User: Here is my target, a DUF2288 family protein from Pseudomonadota: MSDETPCYSKTDLLQQTARISWQELERHFARGVVLQVDPALDLVEVATRFVNDDRETVEGWLTSGQVRHLPDDIARDWNARNPELWAAVVAPWIVVQEHETRRAGGIDTPAY

And here is the starting design, an 80-residue minibinder: SVNPVRLALKLMDAMDDAEERLKKGLPGIVELPVTKEEKEAYEKYLKAYESKEYEPFYFGLKLLFKMIEKKGFKIRFRLQ

Folding the sequences together gives this model.
């Protein structure tokens, strides 16, 4: 087998993730390329397996629904709450997970 | 701030617009409205891609540039 496929580390992918807002995702969601990653999974690990073409692991997540097309009801929830979202681009997909950076208190007033 | 994920998201949006124009018989041009800072960042990553230099921090843009090349699209910056 040829070694022409790059093998990316988890560290490589960590630097290719960012906090984003729903407004930055909305047009891409309309195009069907946004995948929700289950909160129990590590987003960076998921992105790493995607770029390394780990078909068995990725297929398992898709079959179980741990990685799935973002449902409309969750998209509406994110639009209303504007939570912090954590994302990576693993073309043609955008893998996204809600980031838990705010705990109780509610001192920080949302933009809406 | 200029972040490679945000650069990739903007590029994906522009690529989709280019596909729609192509379907209507117009040229497949990936037109990017950019700040000066964004333009410089895109140009840096594009040069690295064209030179085939390894740069682990731009994998998302590398894949998109490859798709643009395969489709025969051209990138055009529009400074804002």
């Amino acid at each position: 087998m040829s070694d022409e496929t790059p093998c990316y580390s988890k560290t490589d992918l960590l630097q290719q993730t960012a906090r984003i807002s729903w407004q930055e995702l909305e047009r891409h969601f309309a195009r069907g390329v946004v995948l929700q990653v289950d909160p129990a999974l590590d987003l960076v690990e998921v992105a790493t397996r995607f770029v390394n073409d780990d078909r068995e692991t990725v297929e398992g997540w898709l079959t179980s629904g741990q990685v799935r097309h973002l449902p409309d009801d969750i998209a509406r929830d994110w639009n209303a709450r504007n939570p912090e979202l954590w994302a990576a681009v693993v073309a043609p997909w955008i893998v996204v997970q809600e980031h838990e950076t705010r705990r109780a208190g509610g001192i920080d007033t949302p933009a809406y | 701030s200029v972040n490679p994920v945000r650069l990739a998201l903007k590029l994906m949006d522009a690529m989709d617009d280019a596909e729609e124009r192509l379907k209507k018989g117009l040229p497949g041009i990936v037109e990017l409205p950019v700040t000066k800072e964004e333009k410089e960042a895109y140009e840096k990553y594009l040069k690295a891609y064209e030179s085939k230099e390894y740069e682990p921090f731009y994998f998302g843009l590398k894949l998109l540039f490859k798709m643009i090349e395969k489709k025969g699209f051209k990138i055009r910056f529009r400074l804002q």

How does it sit on the target?

Model: The structures and binding effects described here are all computed predictions, not measurements. On the binder's first helix, Val5, Ala8, Leu9 and Met12 cover a patch that includes the target's Ala18, Ile20, Val89 and Ile94. Binder Arg6 pairs with target Glu24, while Asp13, Asp16 and Asp17 face the target's Arg27 and Arg31. A loop and the third helix add contacts, with Phe59 against target Tyr8, Gln16 and Val51.

User: Each round mutates the parent sequence, meaning the best design so far. What does D13Q+P56K do?

Model: The prediction is essentially unchanged, so the parent stays. Gln13 in the first helix still touches target Arg27 but, being neutral, gives up the salt bridges to Arg27 and Arg31. In the loop, Lys56 loses proline's contacts with target Asp12 and Gln16. These losses do not explain the level result.

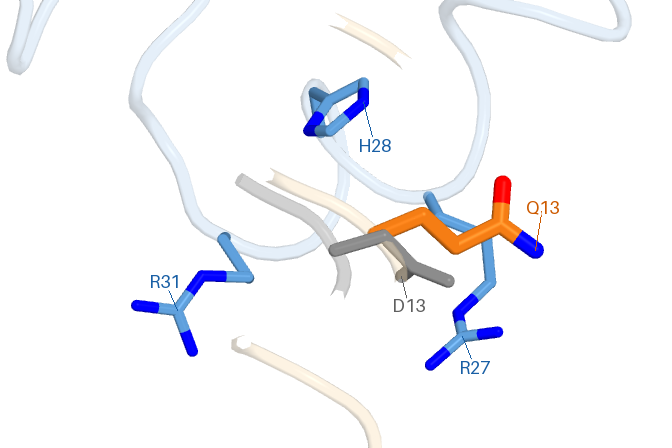
D13Q beside target Arg27, His28 and Arg31, with the old side chain gray, the new one orange and target residues blue. Here and below, any dashes link polar atoms that lie close in one sampled model; the text follows the consensus of the predictions, so the two can differ.

User: What about Y54N?

Model: No real change is predicted, and it is not kept. Neither tyrosine nor asparagine at this loop position makes a lasting contact with the target.

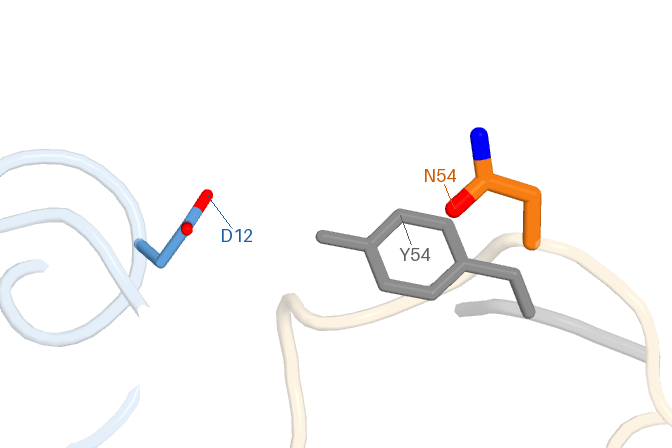
Y54N with target Asp12.

User: And M12K+G60S?

Model: This is a predicted gain and becomes the parent sequence. Met12 lay against target Val89 and Ile94; Lys12 reaches His28, Val33, Pro92 and Ile94 and hydrogen-bonds to the Pro92 backbone. Lysine suits such a spot, with a greasy stem and a polar tip. In the third helix, Gly60 only grazed the target, whereas Ser60 hydrogen-bonds to Gln16 and the Val89 backbone. Binder Glu20 also gains a salt bridge to target Arg31. Either mutation could be responsible, or both.

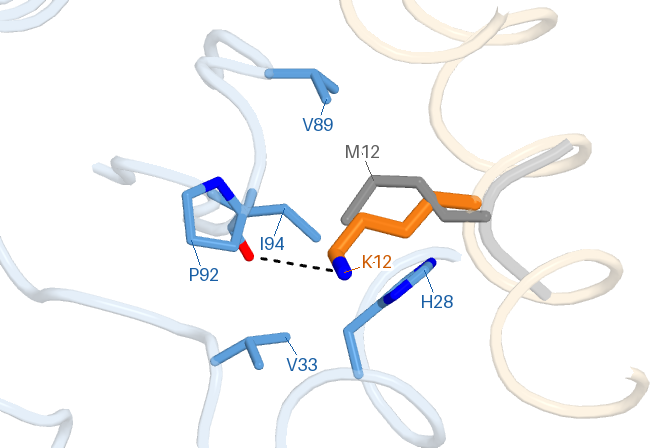
M12K among target His28, Val33, Val89, Pro92 and Ile94.

User: How does V5S+L9Y fare?

Model: It brings a large predicted loss and is dropped. Val5 rested on target Gln16, Thr17 and Ala18, and Leu9 on Ile20, Val89 and Ile94. The variant cannot be placed reliably, so its contacts are unknown. Serine may offer too little nonpolar surface, or tyrosine too much bulk.

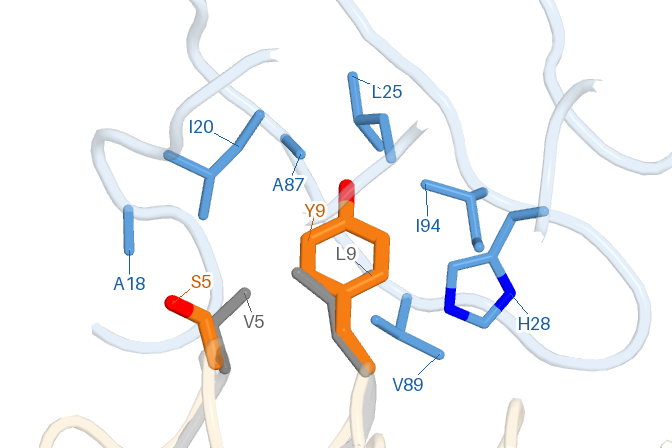
V5S+L9Y laid onto the parent's pose, near target Ala18, Ile20, His28, Val89 and Ile94.

User: What happens with K12M+E20V?

Model: The pair is expected to hurt, so the parent stands. Met12 returns to target Val89 and Ile94, without the hydrogen bond to Pro92. Val20, further along the same helix, cannot keep glutamate's salt bridge to target Arg31. Either missing polar contact could matter.

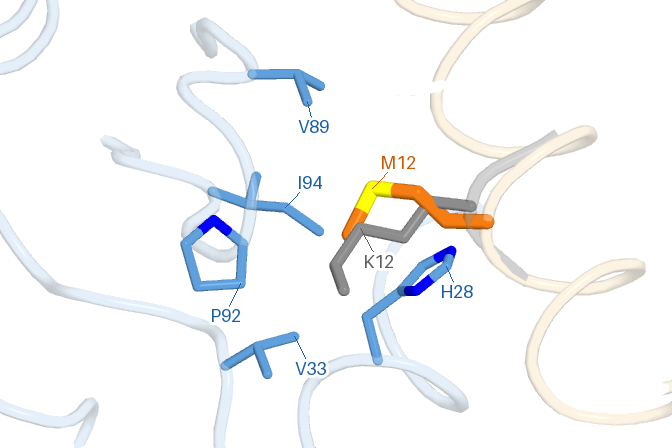
K12M with target His28, Val33, Val89, Pro92 and Ile94.

User: And V5I alone?

Model: That is a predicted loss, and Val5 stays. Isoleucine touches the same target residues, Gln16, Thr17 and Ala18, so the contacts offer no explanation. Perhaps its extra carbon fits less comfortably.

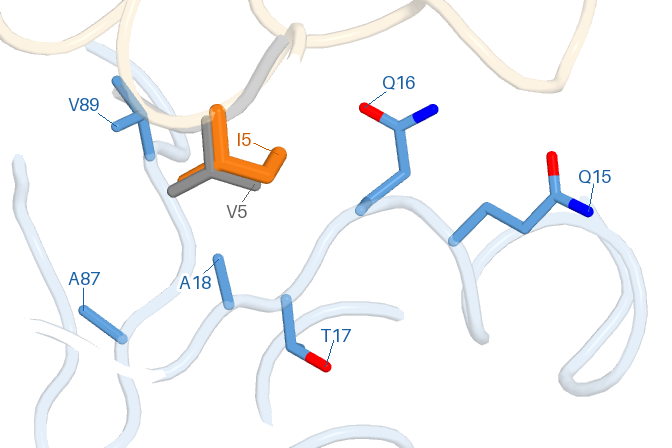
V5I against target Gln16, Thr17 and Ala18.

User: What does L9Y+F59W give?

Model: A large predicted loss, so neither is kept. Leu9 filled the patch around target Ile20, and Phe59 met Tyr8, Gln16, Val51 and Val90. With larger side chains at both sites, no dependable binding arrangement emerges. Crowding is plausible, though tyrosine at position 9 might be enough to cause it.

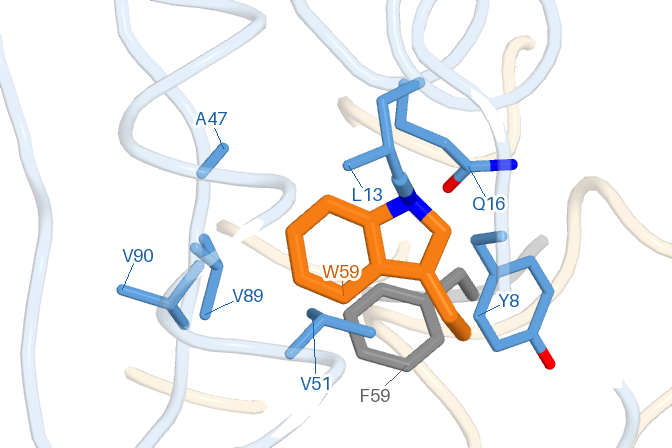
F59W near target Tyr8, Leu13, Gln16, Val51 and Val90.

User: How about L26E+F59Y?

Model: Predicted binding stays about level, and the parent remains. Loop position 26 has no stable target contact before or after. Tyr59 still lies against target Tyr8 and Val51 but leaves Val90, so the added hydroxyl seems tolerated.

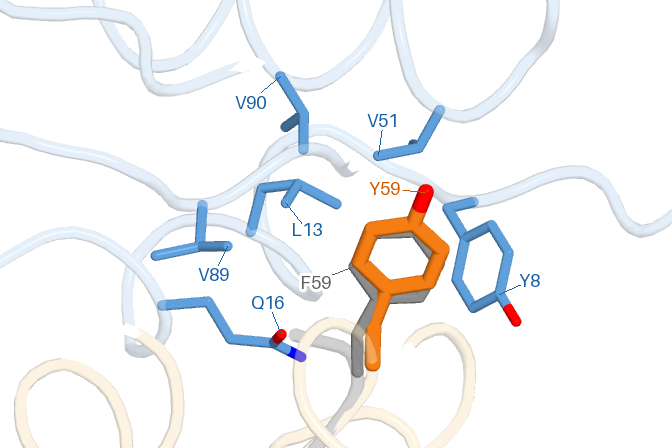
F59Y near target Tyr8, Gln16, Val51 and Val90.

User: And K12M+P56A?

Model: It is expected to hurt and is set aside. Met12 again lacks the bond to target Pro92, and Ala56 lets go of target Asp12 and Gln16. Binder Asp17 and Glu20 lose their salt bridges to target Arg31, and Ser60 its bond to Val89, although Lys66 gains a pairing with target Asp3. Both reversions to methionine point toward Lys12 mattering, but neither isolates it.

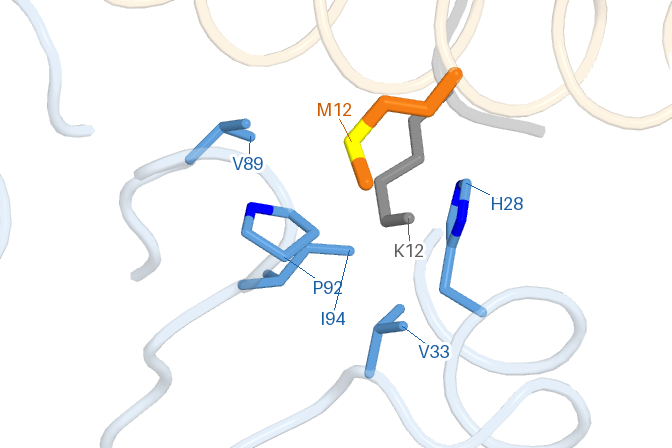
K12M beside target His28, Val33, Val89, Pro92 and Ile94.

User: What does R6N do?

Model: The predicted loss is large, so Arg6 stays. From the first helix, arginine forms a salt bridge with target Glu24 and a hydrogen bond to the Arg19 backbone. Asparagine manages only a hydrogen bond to Glu24. The site probably needs arginine's reach, its charge, or both.

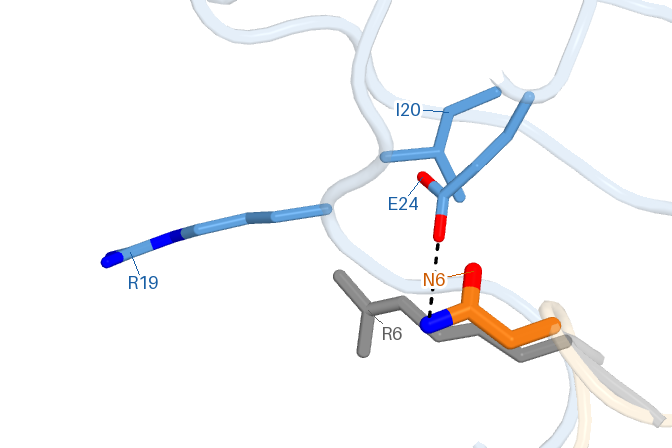
R6N with target Arg19, Ile20 and Glu24.

User: What about P4L+L63M?

Model: Together they are expected to help, and both enter the parent sequence. Position 4 in the first helix only brushes the target around Gln15, before and after. In the third helix, Leu63 had no steady contact in the parent, while flexible Met63 reaches target Ala91. Binder Phe57 loses its contact with target Gln15. The new packing may contribute, but the mutations are not tested apart.

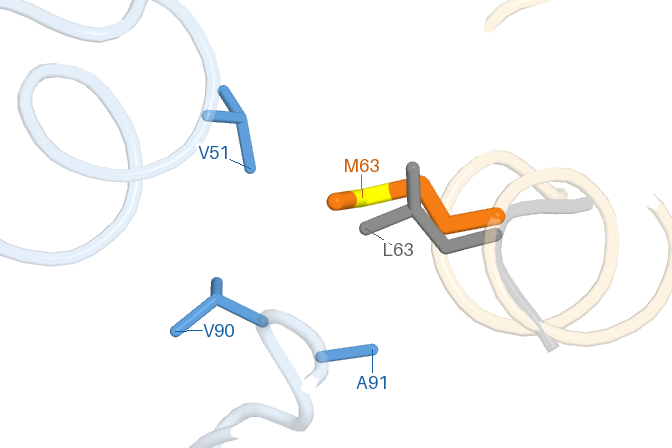
L63M near target Val51, Val90 and Ala91.

User: And P56I+F59Y?

Model: The prediction hardly moves, so they are not kept. Ile56 loses proline's packing on target Tyr8 and Asp12. Tyr59 holds target Tyr8 and Val51 and bonds to Gln16 through its backbone, but leaves Leu13 and Val90. The design apparently tolerates these losses.

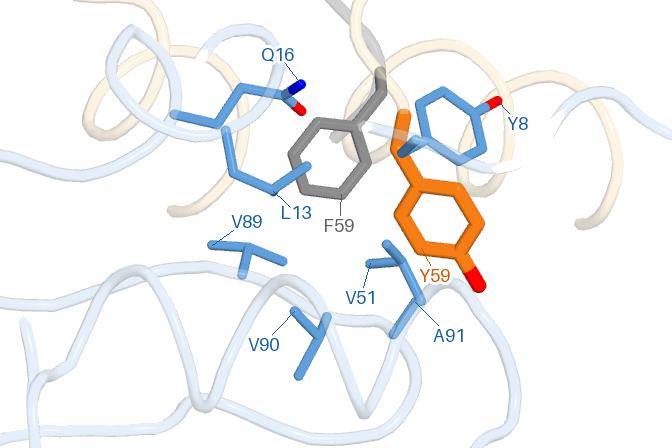
F59Y among target Tyr8, Leu13, Gln16, Val51 and Val90.

User: How does L4I+L9V turn out?

Model: It is a large predicted loss, and the parent stands. Ile4 skims the target just as Leu4 did. Leu9 packed against target Ile20, Leu25, His28, Val89 and Ile94, but shorter Val9 packs only against Ile20. Binder Arg6 also loses its bond to target Arg19. An underfilled site at position 9 is the likelier cause.

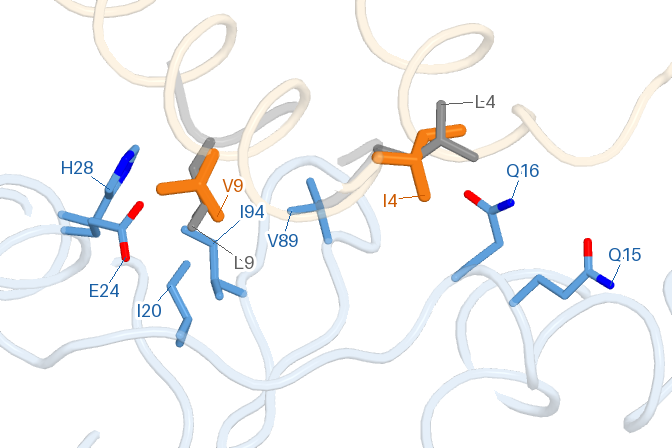
L4I+L9V with target Gln15, Gln16, Ile20, His28, Val89 and Ile94.

User: What about D16E+F59W?

Model: This pair is expected to hurt badly and is discarded. In the first helix, Glu16 adds a salt bridge to target Arg31, which Asp16 only leans on in the parent. Trp59 keeps target Tyr8, Val51 and Val90 but loses Leu13. The contacts hardly explain so large a drop; tryptophan's bulk is a suspect, though unproven.

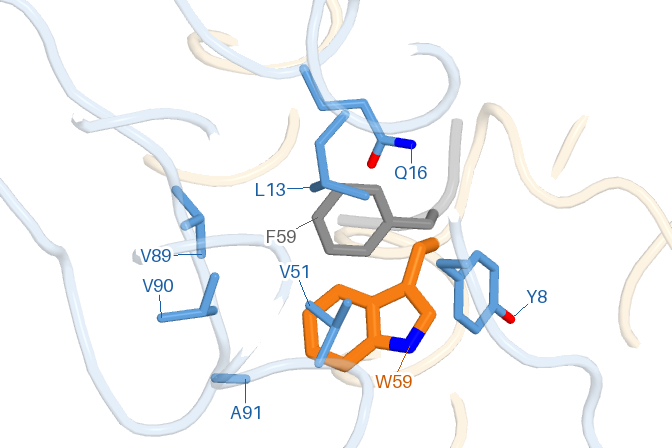
F59W beside target Tyr8, Leu13, Gln16, Val51 and Val90.

User: And L9H+P56R?

Model: A large loss is predicted, with no trustworthy placement on the target, so the parent stays. Histidine puts a polar ring where Leu9 met mostly hydrophobic residues, and arginine removes the proline that lay on target Tyr8 and Asp12. Since variants with lysine or isoleucine at position 56 hold level, His9 is the likelier cause.

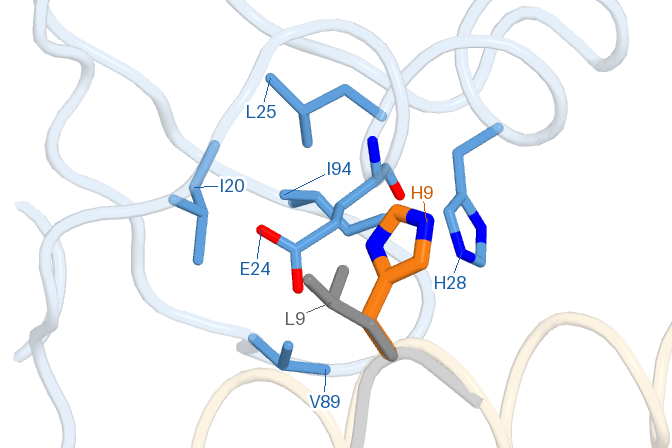
L9H laid onto the parent's pose, near target Ile20, Leu25, His28, Val89 and Ile94.

User: What does Y58K do?

Model: It gives a predicted loss, so Tyr58 stays. Both side chains at this loop position merely graze target Gln16, leaving the result unexplained by contacts.

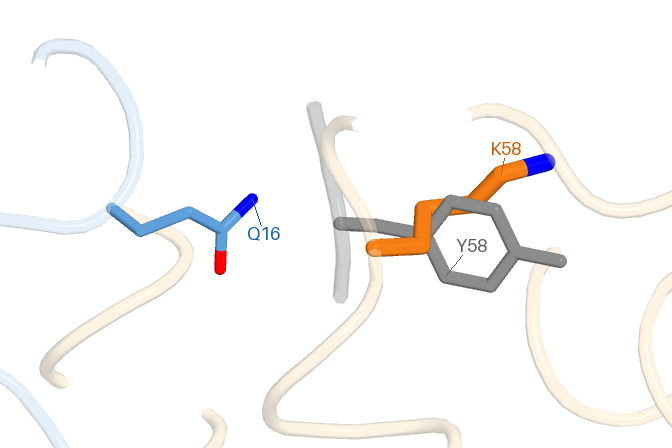
Y58K with target Gln16.

User: And F59V?

Model: Valine is a predicted gain and joins the parent sequence. It keeps phenylalanine's contacts with target Tyr8, Leu13, Gln16 and Val51, giving up Val90. A compact side chain may let the third helix settle better, which would fit the level results with tyrosine and the poor ones with tryptophan.

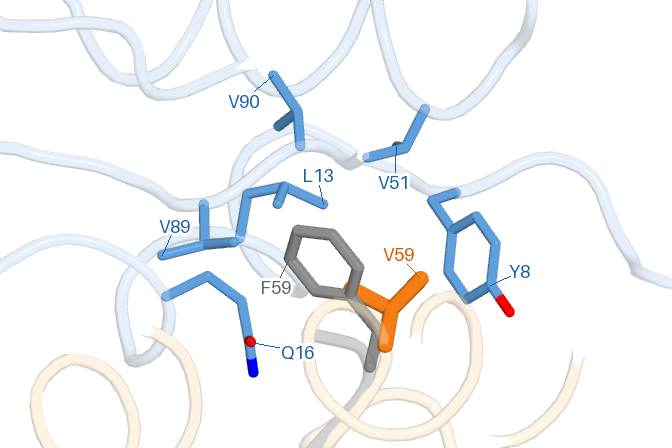
F59V among target Tyr8, Leu13, Gln16, Val51 and Val90.

User: Which design is best overall?

Model: The one carrying P4L+M12K+F59V+G60S+L63M, a large predicted gain over the start with a confidently modelled interface: SVNLVRLALKLKDAMDDAEERLKKGLPGIVELPVTKEEKEAYEKYLKAYESKEYEPFYVSLKMLFKMIEKKGFKIRFRLQ

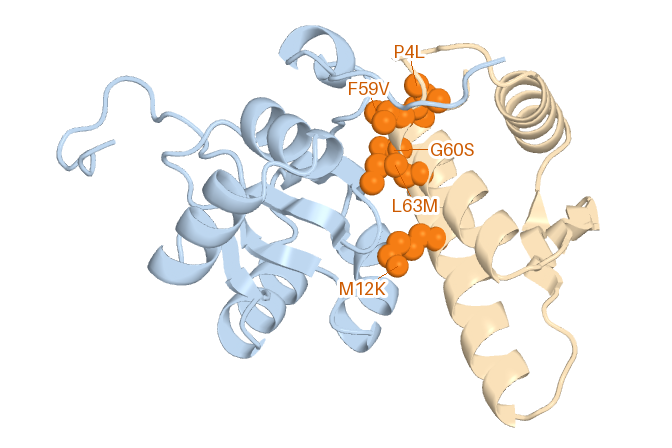
The whole final complex, with the target pale blue, the binder pale orange and side chains that differ from the start as orange spheres.

User: So what does this target want from a binder?

Model: On the first helix, the predictions favor Arg6 reaching target Glu24 and Arg19, valine over isoleucine at position 5, and Leu9 filling the patch around target Ile20, Val89 and Ile94. They lean toward Lys12 bonding to the target's Pro92 backbone. Acidic residues at 13, 16, 17 and 20 complement target Arg27 and Arg31, though Asp13 appears replaceable.

On the third helix, they favor compact, nonpolar Val59 against target Tyr8, Leu13 and Val51. Small, polar Ser60 bonds to target Gln16 and Val89, and flexible Met63 covers Val51, Val90 and Ala91, although each arrives with a partner mutation. Loop positions 26, 54 and 56 seem more forgiving.

The predictions argue against asparagine at 6 and lysine at 58. Tyrosine, histidine or valine at 9 and tryptophan at 59 also look best avoided: though never tried alone, each appears only in variants with large predicted losses.